Side-chain recognition between a minibinder and a FixJ family response regulator

The target was a FixJ family two-component response regulator from Burkholderiaceae.

Target sequence: MVWFTLVVDDDAAVRTAIAGLLNSLGWDVRLFASGSEVLRSNIISDAACLITDVRMPDVTGVELHDRIVRQGNAVPTIFITAFPTPDLRATLKKDGVVAIFEKPVDANELADCIDQILGKP

Starting binder sequence: MSRRERRRQILEALVRYFAGDAPPEQQRRNIRIAARIMAVLSPELPRAHWVRELERVAEALARQ

Structure prediction before any mutation:
């Protein structure tokens, strides 16, 4: 099993903070500024987990997840959002969606979630 | 794991990863990097709080 997490967020501060946290806990991380970059990268089938912002230019986090699932990949997915909406409750019912966190993302809750999904690195 | 135990684990991991066994002045700079991470992820407390917490953790780890 390849043990890296994809982190996708167009906000560089959030992207790098999540990466710093996960790296310090022993997880390898690959960072992307957009869903389009992820789709072009051809590394999705090797990812152990996806952490993605919901609202991004071009390809939203939900669209990214939907594309990944349609490709036949079972990648556990965590969404991050500035404003949860009723539509996002339906997102929790999608295959492979493990959690939705409201920004700002609580470090304890994210670490707990990753630990439960992946175990120790 | 309790929330307190998880927070301590995270703070220890950040200190070990960023500060490590660096010289004291570089440790202080690297602790500020870790504090920014916590300030972005847990902004209910100011960056200065996270600097102080991380410094306390670093001191405790150095005594072990």
């Amino acid at each position: 099993m390849v043990w890296f997490t994809l982190v996708v967020d167009d906000d560089a501060a959030v992207r790098t903070a999540i990466a710093g946290l996960l790296n310090s806990l022993g997880w390898d991380v690959r960072l992307f500024a957009s869903g389009s970059e992820v789709l072009r990268s051809n590394i999705i089938s090797d990812a152990a987990c996806l952490i993605t912002d919901v609202r991004m230019p071009d390809v939203t986090g939900v669209e990214l997840h939907d594309r990944i699932v349609r490709q036949g990949n079972a990648v556990p997915t965590i969404f991050i959002t500035a404003f949860p909406t009723p539509d996002l409750r339906a997102t929790l019912k999608k295959d492979g969606v493990v959690a939705i966190f409201e920004k700002p993302v609580d470090a304890n809750e994210l670490a707990d979630c990753i630990d439960q999904i992946l175990g120790k690195p | 794991m309790s929330r307190r135990e998880r927070r301590r684990q995270i703070l220890e991991a950040l200190v070990r990863y960023f500060a490590g066994d660096a010289p004291p002045e570089q440790q202080r700079r690297n602790i500020r990097i870790a504090a920014r991470i916590m300030a972005v992820l847990s902004p209910e407390l100011p960056r200065a709080h996270w600097v102080r917490e991380l410094e306390r953790v670093a001191e405790a780890l150095a005594r072990q």

All structures and binding outcomes described here were predicted by a computational model, and none was measured in an experiment.

(1) Changing the binder's V to W at position 40 was expected to reduce affinity. The valine, in the binder's second helix, had rested against V14 and A17 of a target helix, whereas the mutant could not be placed reliably on the target. An indole ring was probably too bulky for a spot that suited a compact aliphatic group. The starting design remained the parent, the design on which the next change was made.

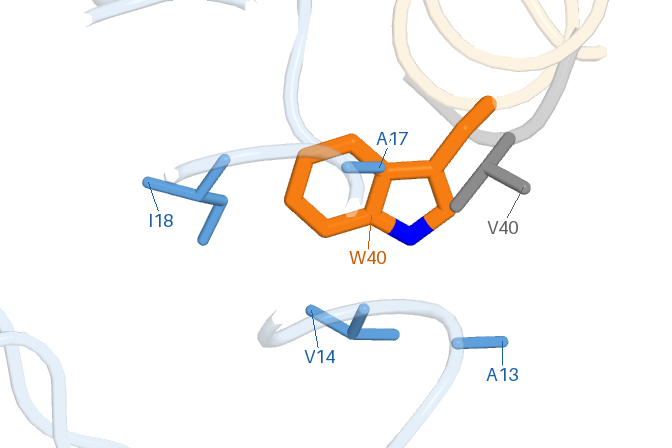
V to W at position 40, overlaid on the parent's pose near target A13, V14, A17 and I18, with the old side chain in gray, the new one in orange and target residues in blue. Here and below, any dashes link polar atoms that lie close in one sampled model; the text follows the consensus of the predictions, so the two can differ.

(2) With F to Y at position 18, in the binder's first helix, predicted affinity rose. Both rings only grazed target G20, so the contacts did not explain the gain. A hydroxyl group may have made the ring better suited to a partly exposed site at the edge of the interface. This mutant became the parent.

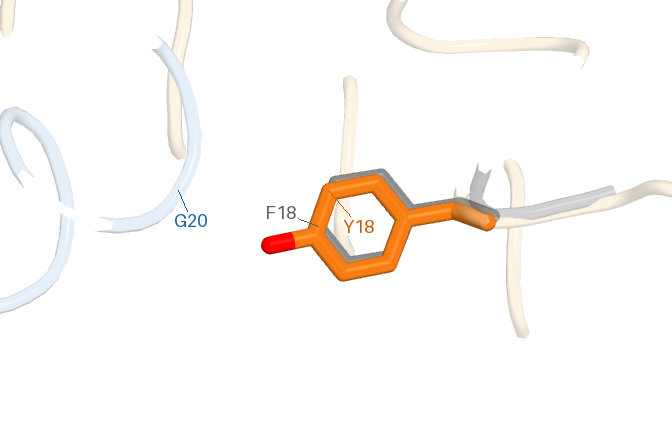
F to Y at position 18, beside target G20.

(3) The change of A to N at position 13 was predicted to be highly damaging. This first-helix alanine had lain against target S24, and with asparagine no dependable binding arrangement emerged. A methyl group lets two helices approach closely, and a larger amide in need of hydrogen-bond partners may have prevented that approach. Alanine was retained.

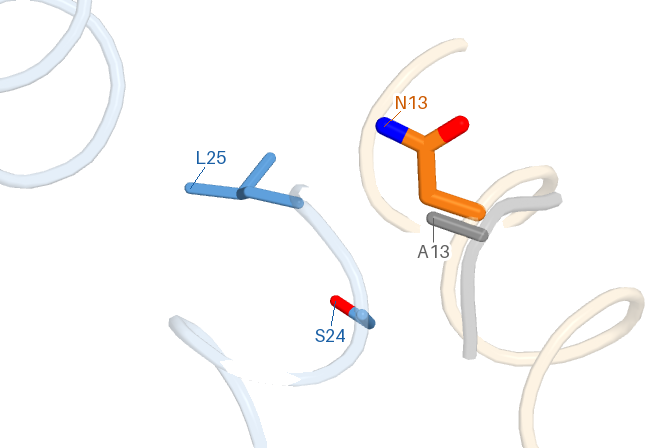
A to N at position 13, with target S24 and L25.

(4) A mutant carrying R to Q at position 7 was predicted to bind far better. Before and after the change, this first-helix residue made only marginal contact with target N108, which left the size of the effect unexplained. One possibility was that a neutral, helix-compatible side chain eased charge repulsion in an arginine-rich stretch of the binder. The mutant, bearing both Q7 and Y18, became the parent.

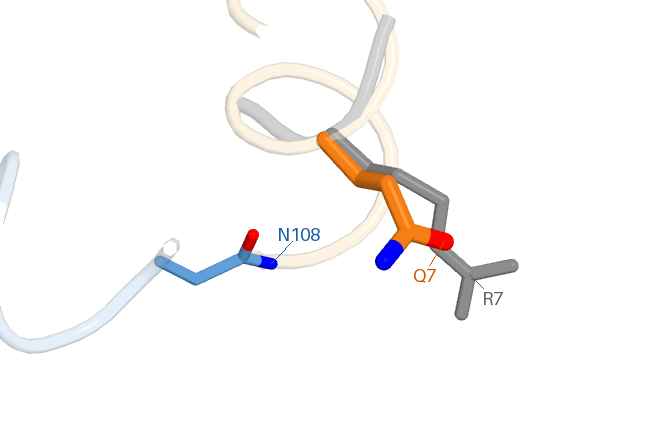
R to Q at position 7, next to target N108.

(5) Predicted affinity fell steeply on changing L to N at position 14. The leucine had packed from the first helix against target S24, and the mutant's position on the target was uncertain. Asparagine offers less nonpolar surface and forms helices less readily, so the change could have disturbed both the contact and the helix presenting it. Leucine was kept.

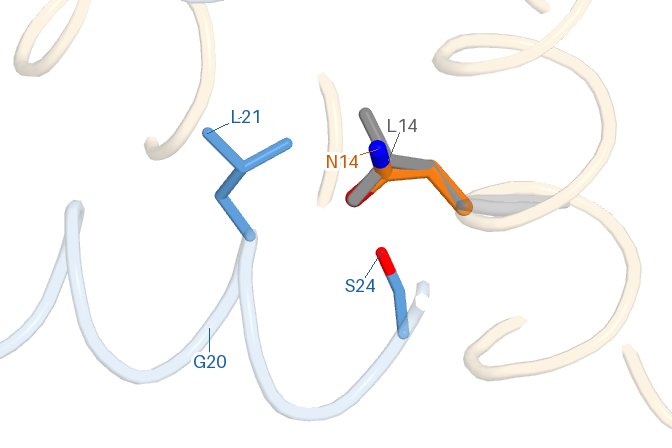
L to N at position 14, superimposed on the parent's pose with target G20, L21 and S24.

(6) Two first-helix changes, R to K at position 3 and A to M at position 13, were together predicted to weaken binding greatly. In the parent, binder R3 formed a salt bridge with target D106 and engaged target N108 through packing and a backbone hydrogen bond, while binder A13 met target S24. The mutant yielded no trustworthy complex. Lysine preserved the charge but lacked arginine's broad guanidinium group, and methionine may have crowded a close contact. Their separate effects could not be told apart, and neither was carried forward.

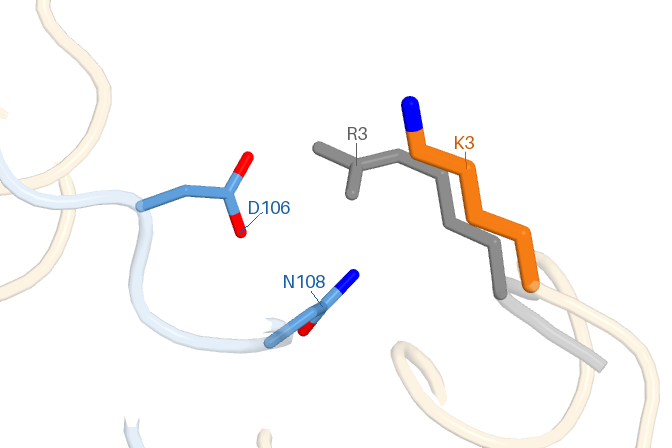
R to K at position 3, with target D106 and N108.

(7) Changing Y to F at position 17 was expected to reduce affinity sharply. Phenylalanine lay against target N23 and S24 just as the first-helix tyrosine had, so no lost contact accounted for the result. The hydroxyl may have suited the polar surroundings of these two residues, although no hydrogen bond to either was identified. The parent kept its tyrosine.

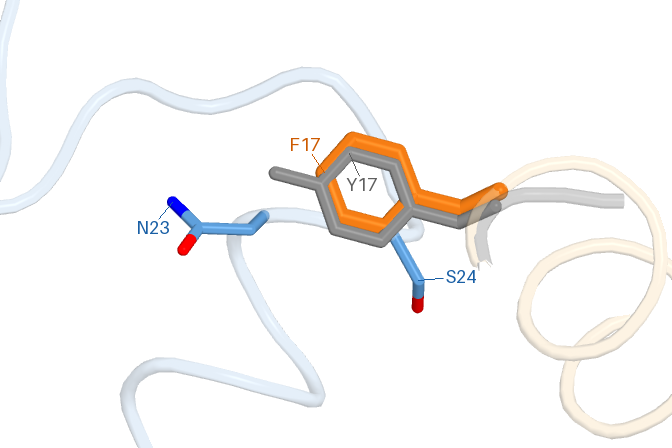
Y to F at position 17, alongside target N23 and S24.

(8) The double mutant with L to I at position 14 and I to A at position 37 was predicted to bind much worse. Binder L14 had contacted target S24, and binder I37, in the second helix, had covered target A17 and G20. With both replaced, the binding mode was poorly defined. Alanine was probably too short to reach across such small target residues, and isoleucine's branching near the backbone may have fitted the first helix less well than leucine. Either or both could have been responsible, and both were dropped.

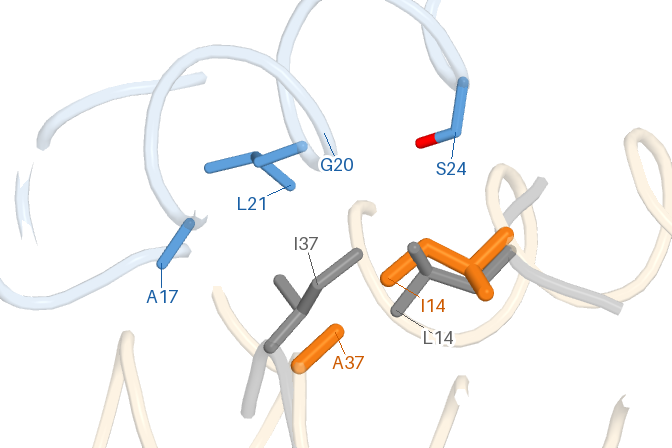
L to I at position 14 and I to A at position 37, overlaid on the parent's pose with target A17, G20, L21 and S24.

(9) L to S at position 14 was predicted to be severely damaging. In place of the leucine's packing against target S24, there was no reliable interface to inspect. Serine, like the asparagine of mutant 5, is polar and a weaker helix former than leucine. The two results suggested that this site needed nonpolar bulk even though its partner on the target was a serine. The parent was unchanged.

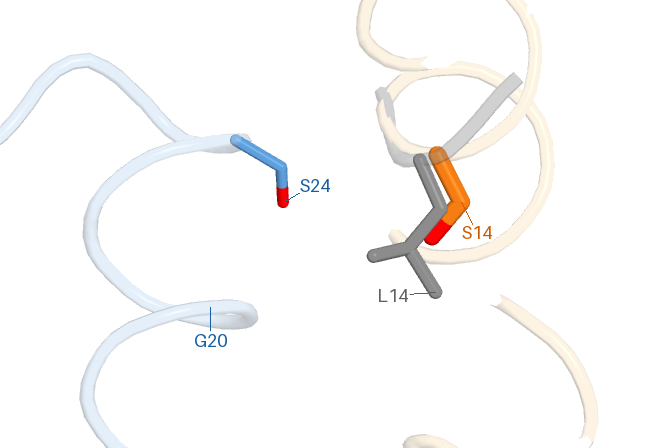
L to S at position 14, laid onto the parent's pose near target G20 and S24.

(10) When the binder was changed from R to K at position 6, predicted affinity fell a long way. This first-helix arginine had formed salt bridges with target D112 and D115 while packing along target N108, A111 and D112. The lysine mutant could not be positioned with any certainty. Positive charge alone was apparently insufficient, perhaps because a flat guanidinium group can span neighboring carboxylates more readily than lysine's single amino group. Arginine stayed.

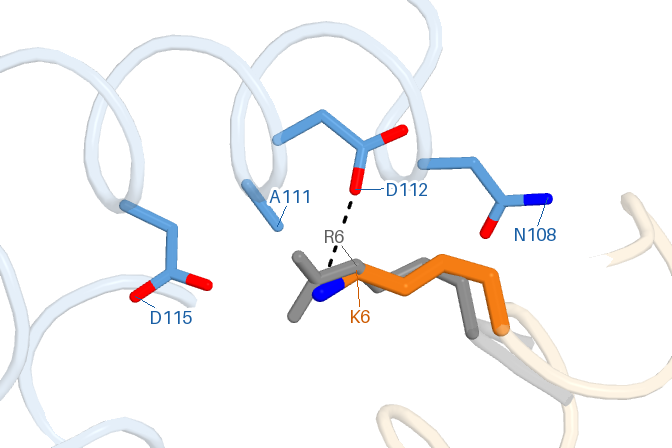
R to K at position 6, with target N108, A111, D112 and D115.

(11) The change of V to I at position 40 was predicted to weaken binding. Isoleucine preserved the contacts with target V14 and A17 and also reached target A13, so the contacts gave no evident reason for the decline. Taken with the tryptophan of mutant 1, the result suggested that valine already filled the available space and that touching more of the target did not ensure a better fit. Valine was retained.

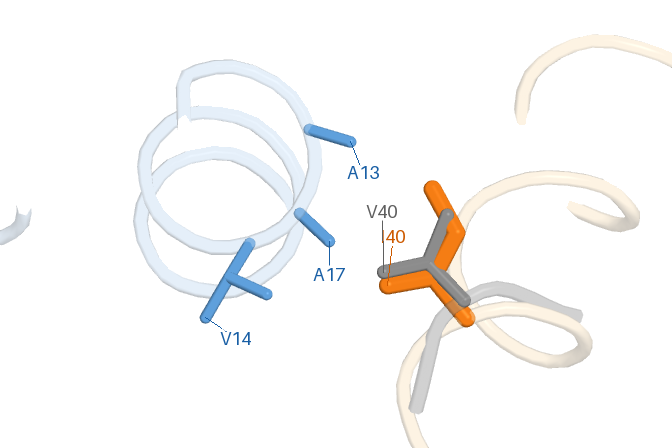
V to I at position 40, facing target A13, V14 and A17.

(12) A large fall in predicted affinity followed the change of R to V at position 3. The backbone hydrogen bond to target N108 survived, but the packing against that residue and the salt bridge to target D106 were lost. A short, uncharged side chain could not pair with the aspartate in this target loop, and the backbone interaction seemed unable to compensate. The change was not kept.

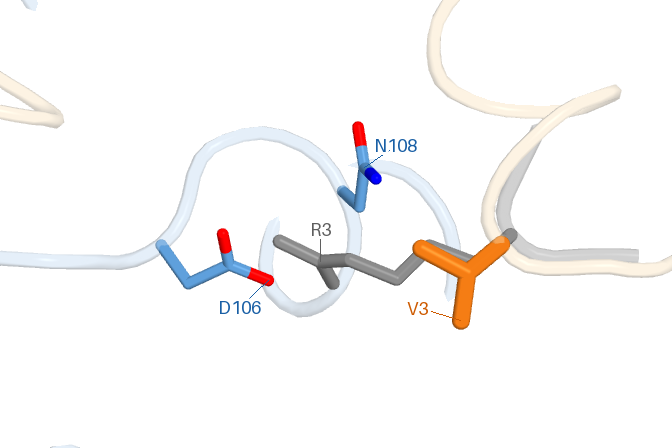
R to V at position 3, near target D106 and N108.

(13) R to L at position 3 was expected to reduce affinity greatly. Leucine maintained packing against target N108 but made neither the backbone hydrogen bond to it nor the salt bridge to target D106. Valine and leucine thus preserved different parts of the N108 interaction, and their shared loss of the salt bridge was the likeliest common cause. The parent retained arginine.

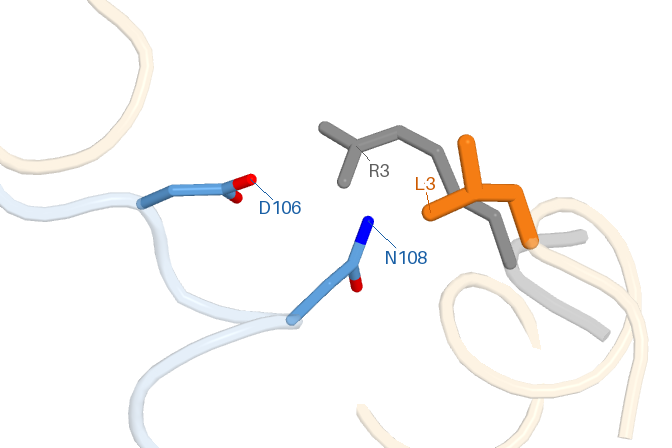
R to L at position 3, near target D106 and N108.

(14) Combining Y to W at position 17 with L to P at position 41 was predicted to be very damaging. Binder Y17 had lain on target N23 and S24, and binder L41 on the nonpolar patch of target A17, L21 and A107. No convincing arrangement was found for the mutant. Proline, which lacks a backbone amide hydrogen, may have distorted the end of the second helix, and tryptophan may have fitted poorly in the tyrosine's place. Neither change was examined alone, and neither was adopted.

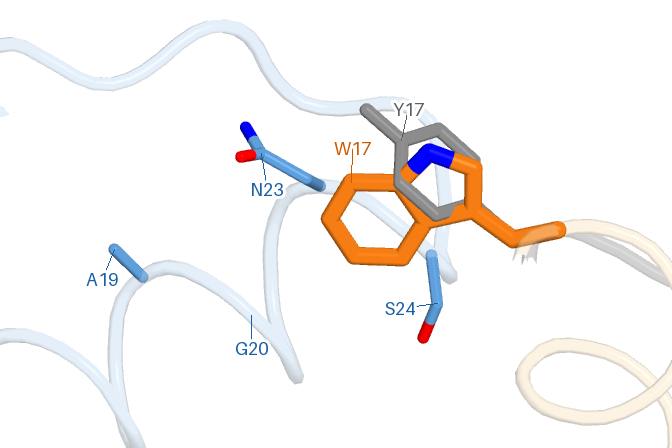
Y to W at position 17, superimposed on the parent's pose with target A19, G20, N23 and S24.

(15) The mutant with R to H at position 6 was predicted to bind far worse. Where arginine had bridged target D112 and D115 and packed against target N108 and A111, histidine left the binder without a well-defined placement. Shorter and mostly uncharged at neutral pH, histidine was presumably a poor partner for the aspartates. Along with the lysine result, this pointed to a need for arginine's combination of reach, charge and shape, and the parent stood.

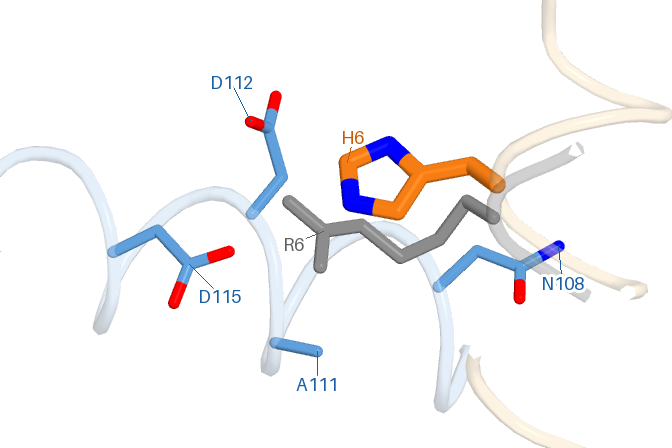
R to H at position 6, with target N108, A111, D112 and D115.

(16) Changing I to W at position 37 was predicted to weaken binding severely. Isoleucine had occupied the shallow surface formed by target A17 and G20, and the tryptophan mutant gave no credible complex. Such small residues leave the target's helical backbone close to the surface, with little flexibility to make room for a rigid double ring, so crowding was a plausible cause. The change was discarded.

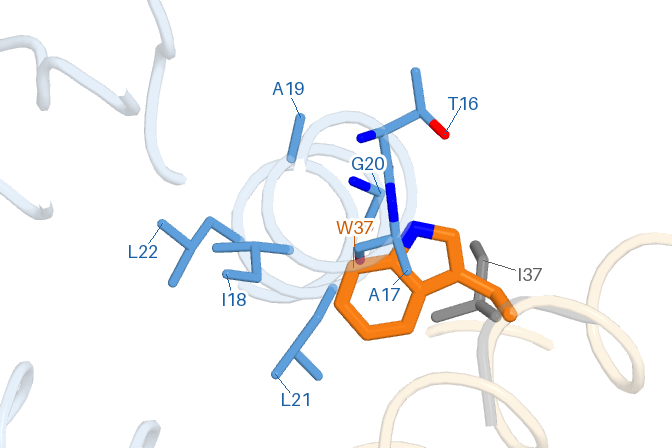
I to W at position 37, overlaid on the parent's pose beside the target segment from T16 to L22.

(17) Together, I to Y at position 37 and L to F at position 41 were expected to enhance affinity. Binder Y37 kept the contacts with target A17 and G20 and extended to target T16. Binder F41 kept those with target A17, L21 and A107 and added target I18 and V105. Elsewhere, binder Y18 now packed against target G20, while binder M38 lost its contact with target A107. The two rings probably covered the target helix and adjoining loop more fully, with tyrosine's single ring fitting where tryptophan had not, but the gain could not be assigned to either change alone. Both were kept.

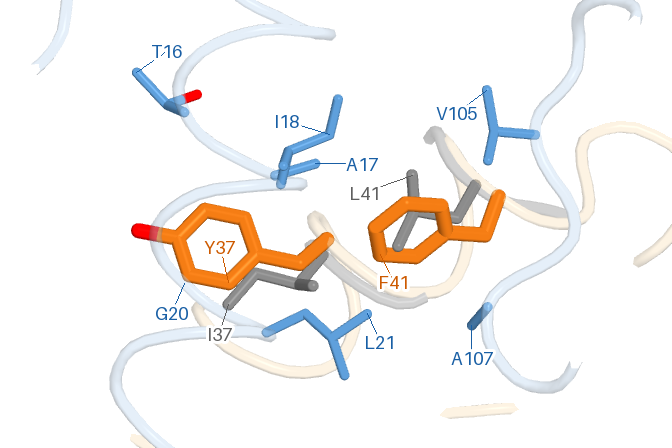
I to Y at position 37 and L to F at position 41, with target T16, A17, I18, G20, L21, V105 and A107.

Mutant 17 was the best design overall and was predicted to bind far better than the starting sequence, with a confidently modelled interface. It carried R to Q at position 7, F to Y at position 18, I to Y at position 37 and L to F at position 41.

Final binder sequence: MSRRERQRQILEALVRYYAGDAPPEQQRRNIRIAARYMAVFSPELPRAHWVRELERVAEALARQ

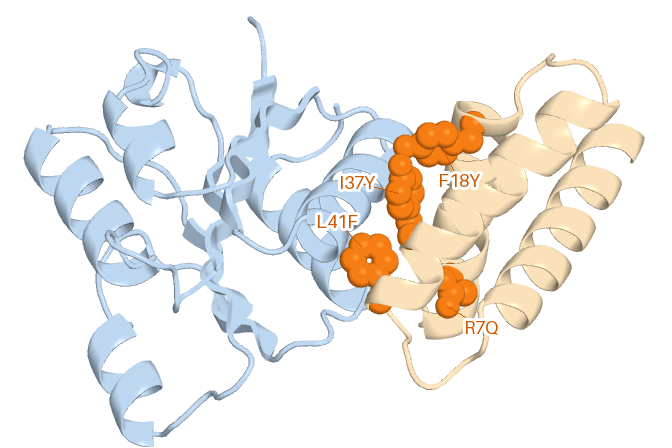
The whole final complex, with the target in pale blue, the binder in pale orange and the side chains that differ from the start as orange spheres.

The predictions favored a binder that paired with the target's aspartates while covering the largely nonpolar surface beside them. Arginine was preferred at binder position 3, facing target D106, and at position 6, facing target D112 and D115. Neutral glutamine was preferred to arginine at position 7, and in the final complex it formed a hydrogen bond to target N108. Around target S24, the favored binder residues were a small alanine at 13, a nonpolar leucine at 14 and a tyrosine at 17, with another tyrosine at 18 over target G20. Binder I10, against target L21, A107, N108 and A111, and binder P43, against target P104, also belonged to the interface but were never varied.

In the binder's second helix, the predictions favored a compact valine at 40 between a tyrosine at 37 and a phenylalanine at 41, the two rings being supported only as a pair. They argued against aliphatic replacements at 3, lysine or histidine at 6, asparagine at 13, small polar residues at 14, loss of the hydroxyl at 17, tryptophan at 37 and added bulk at 40. Even conservative exchanges at positions 6, 17 and 40 lowered predicted affinity, suggesting that this target distinguished the exact shape and functional groups of a side chain as well as its chemical class.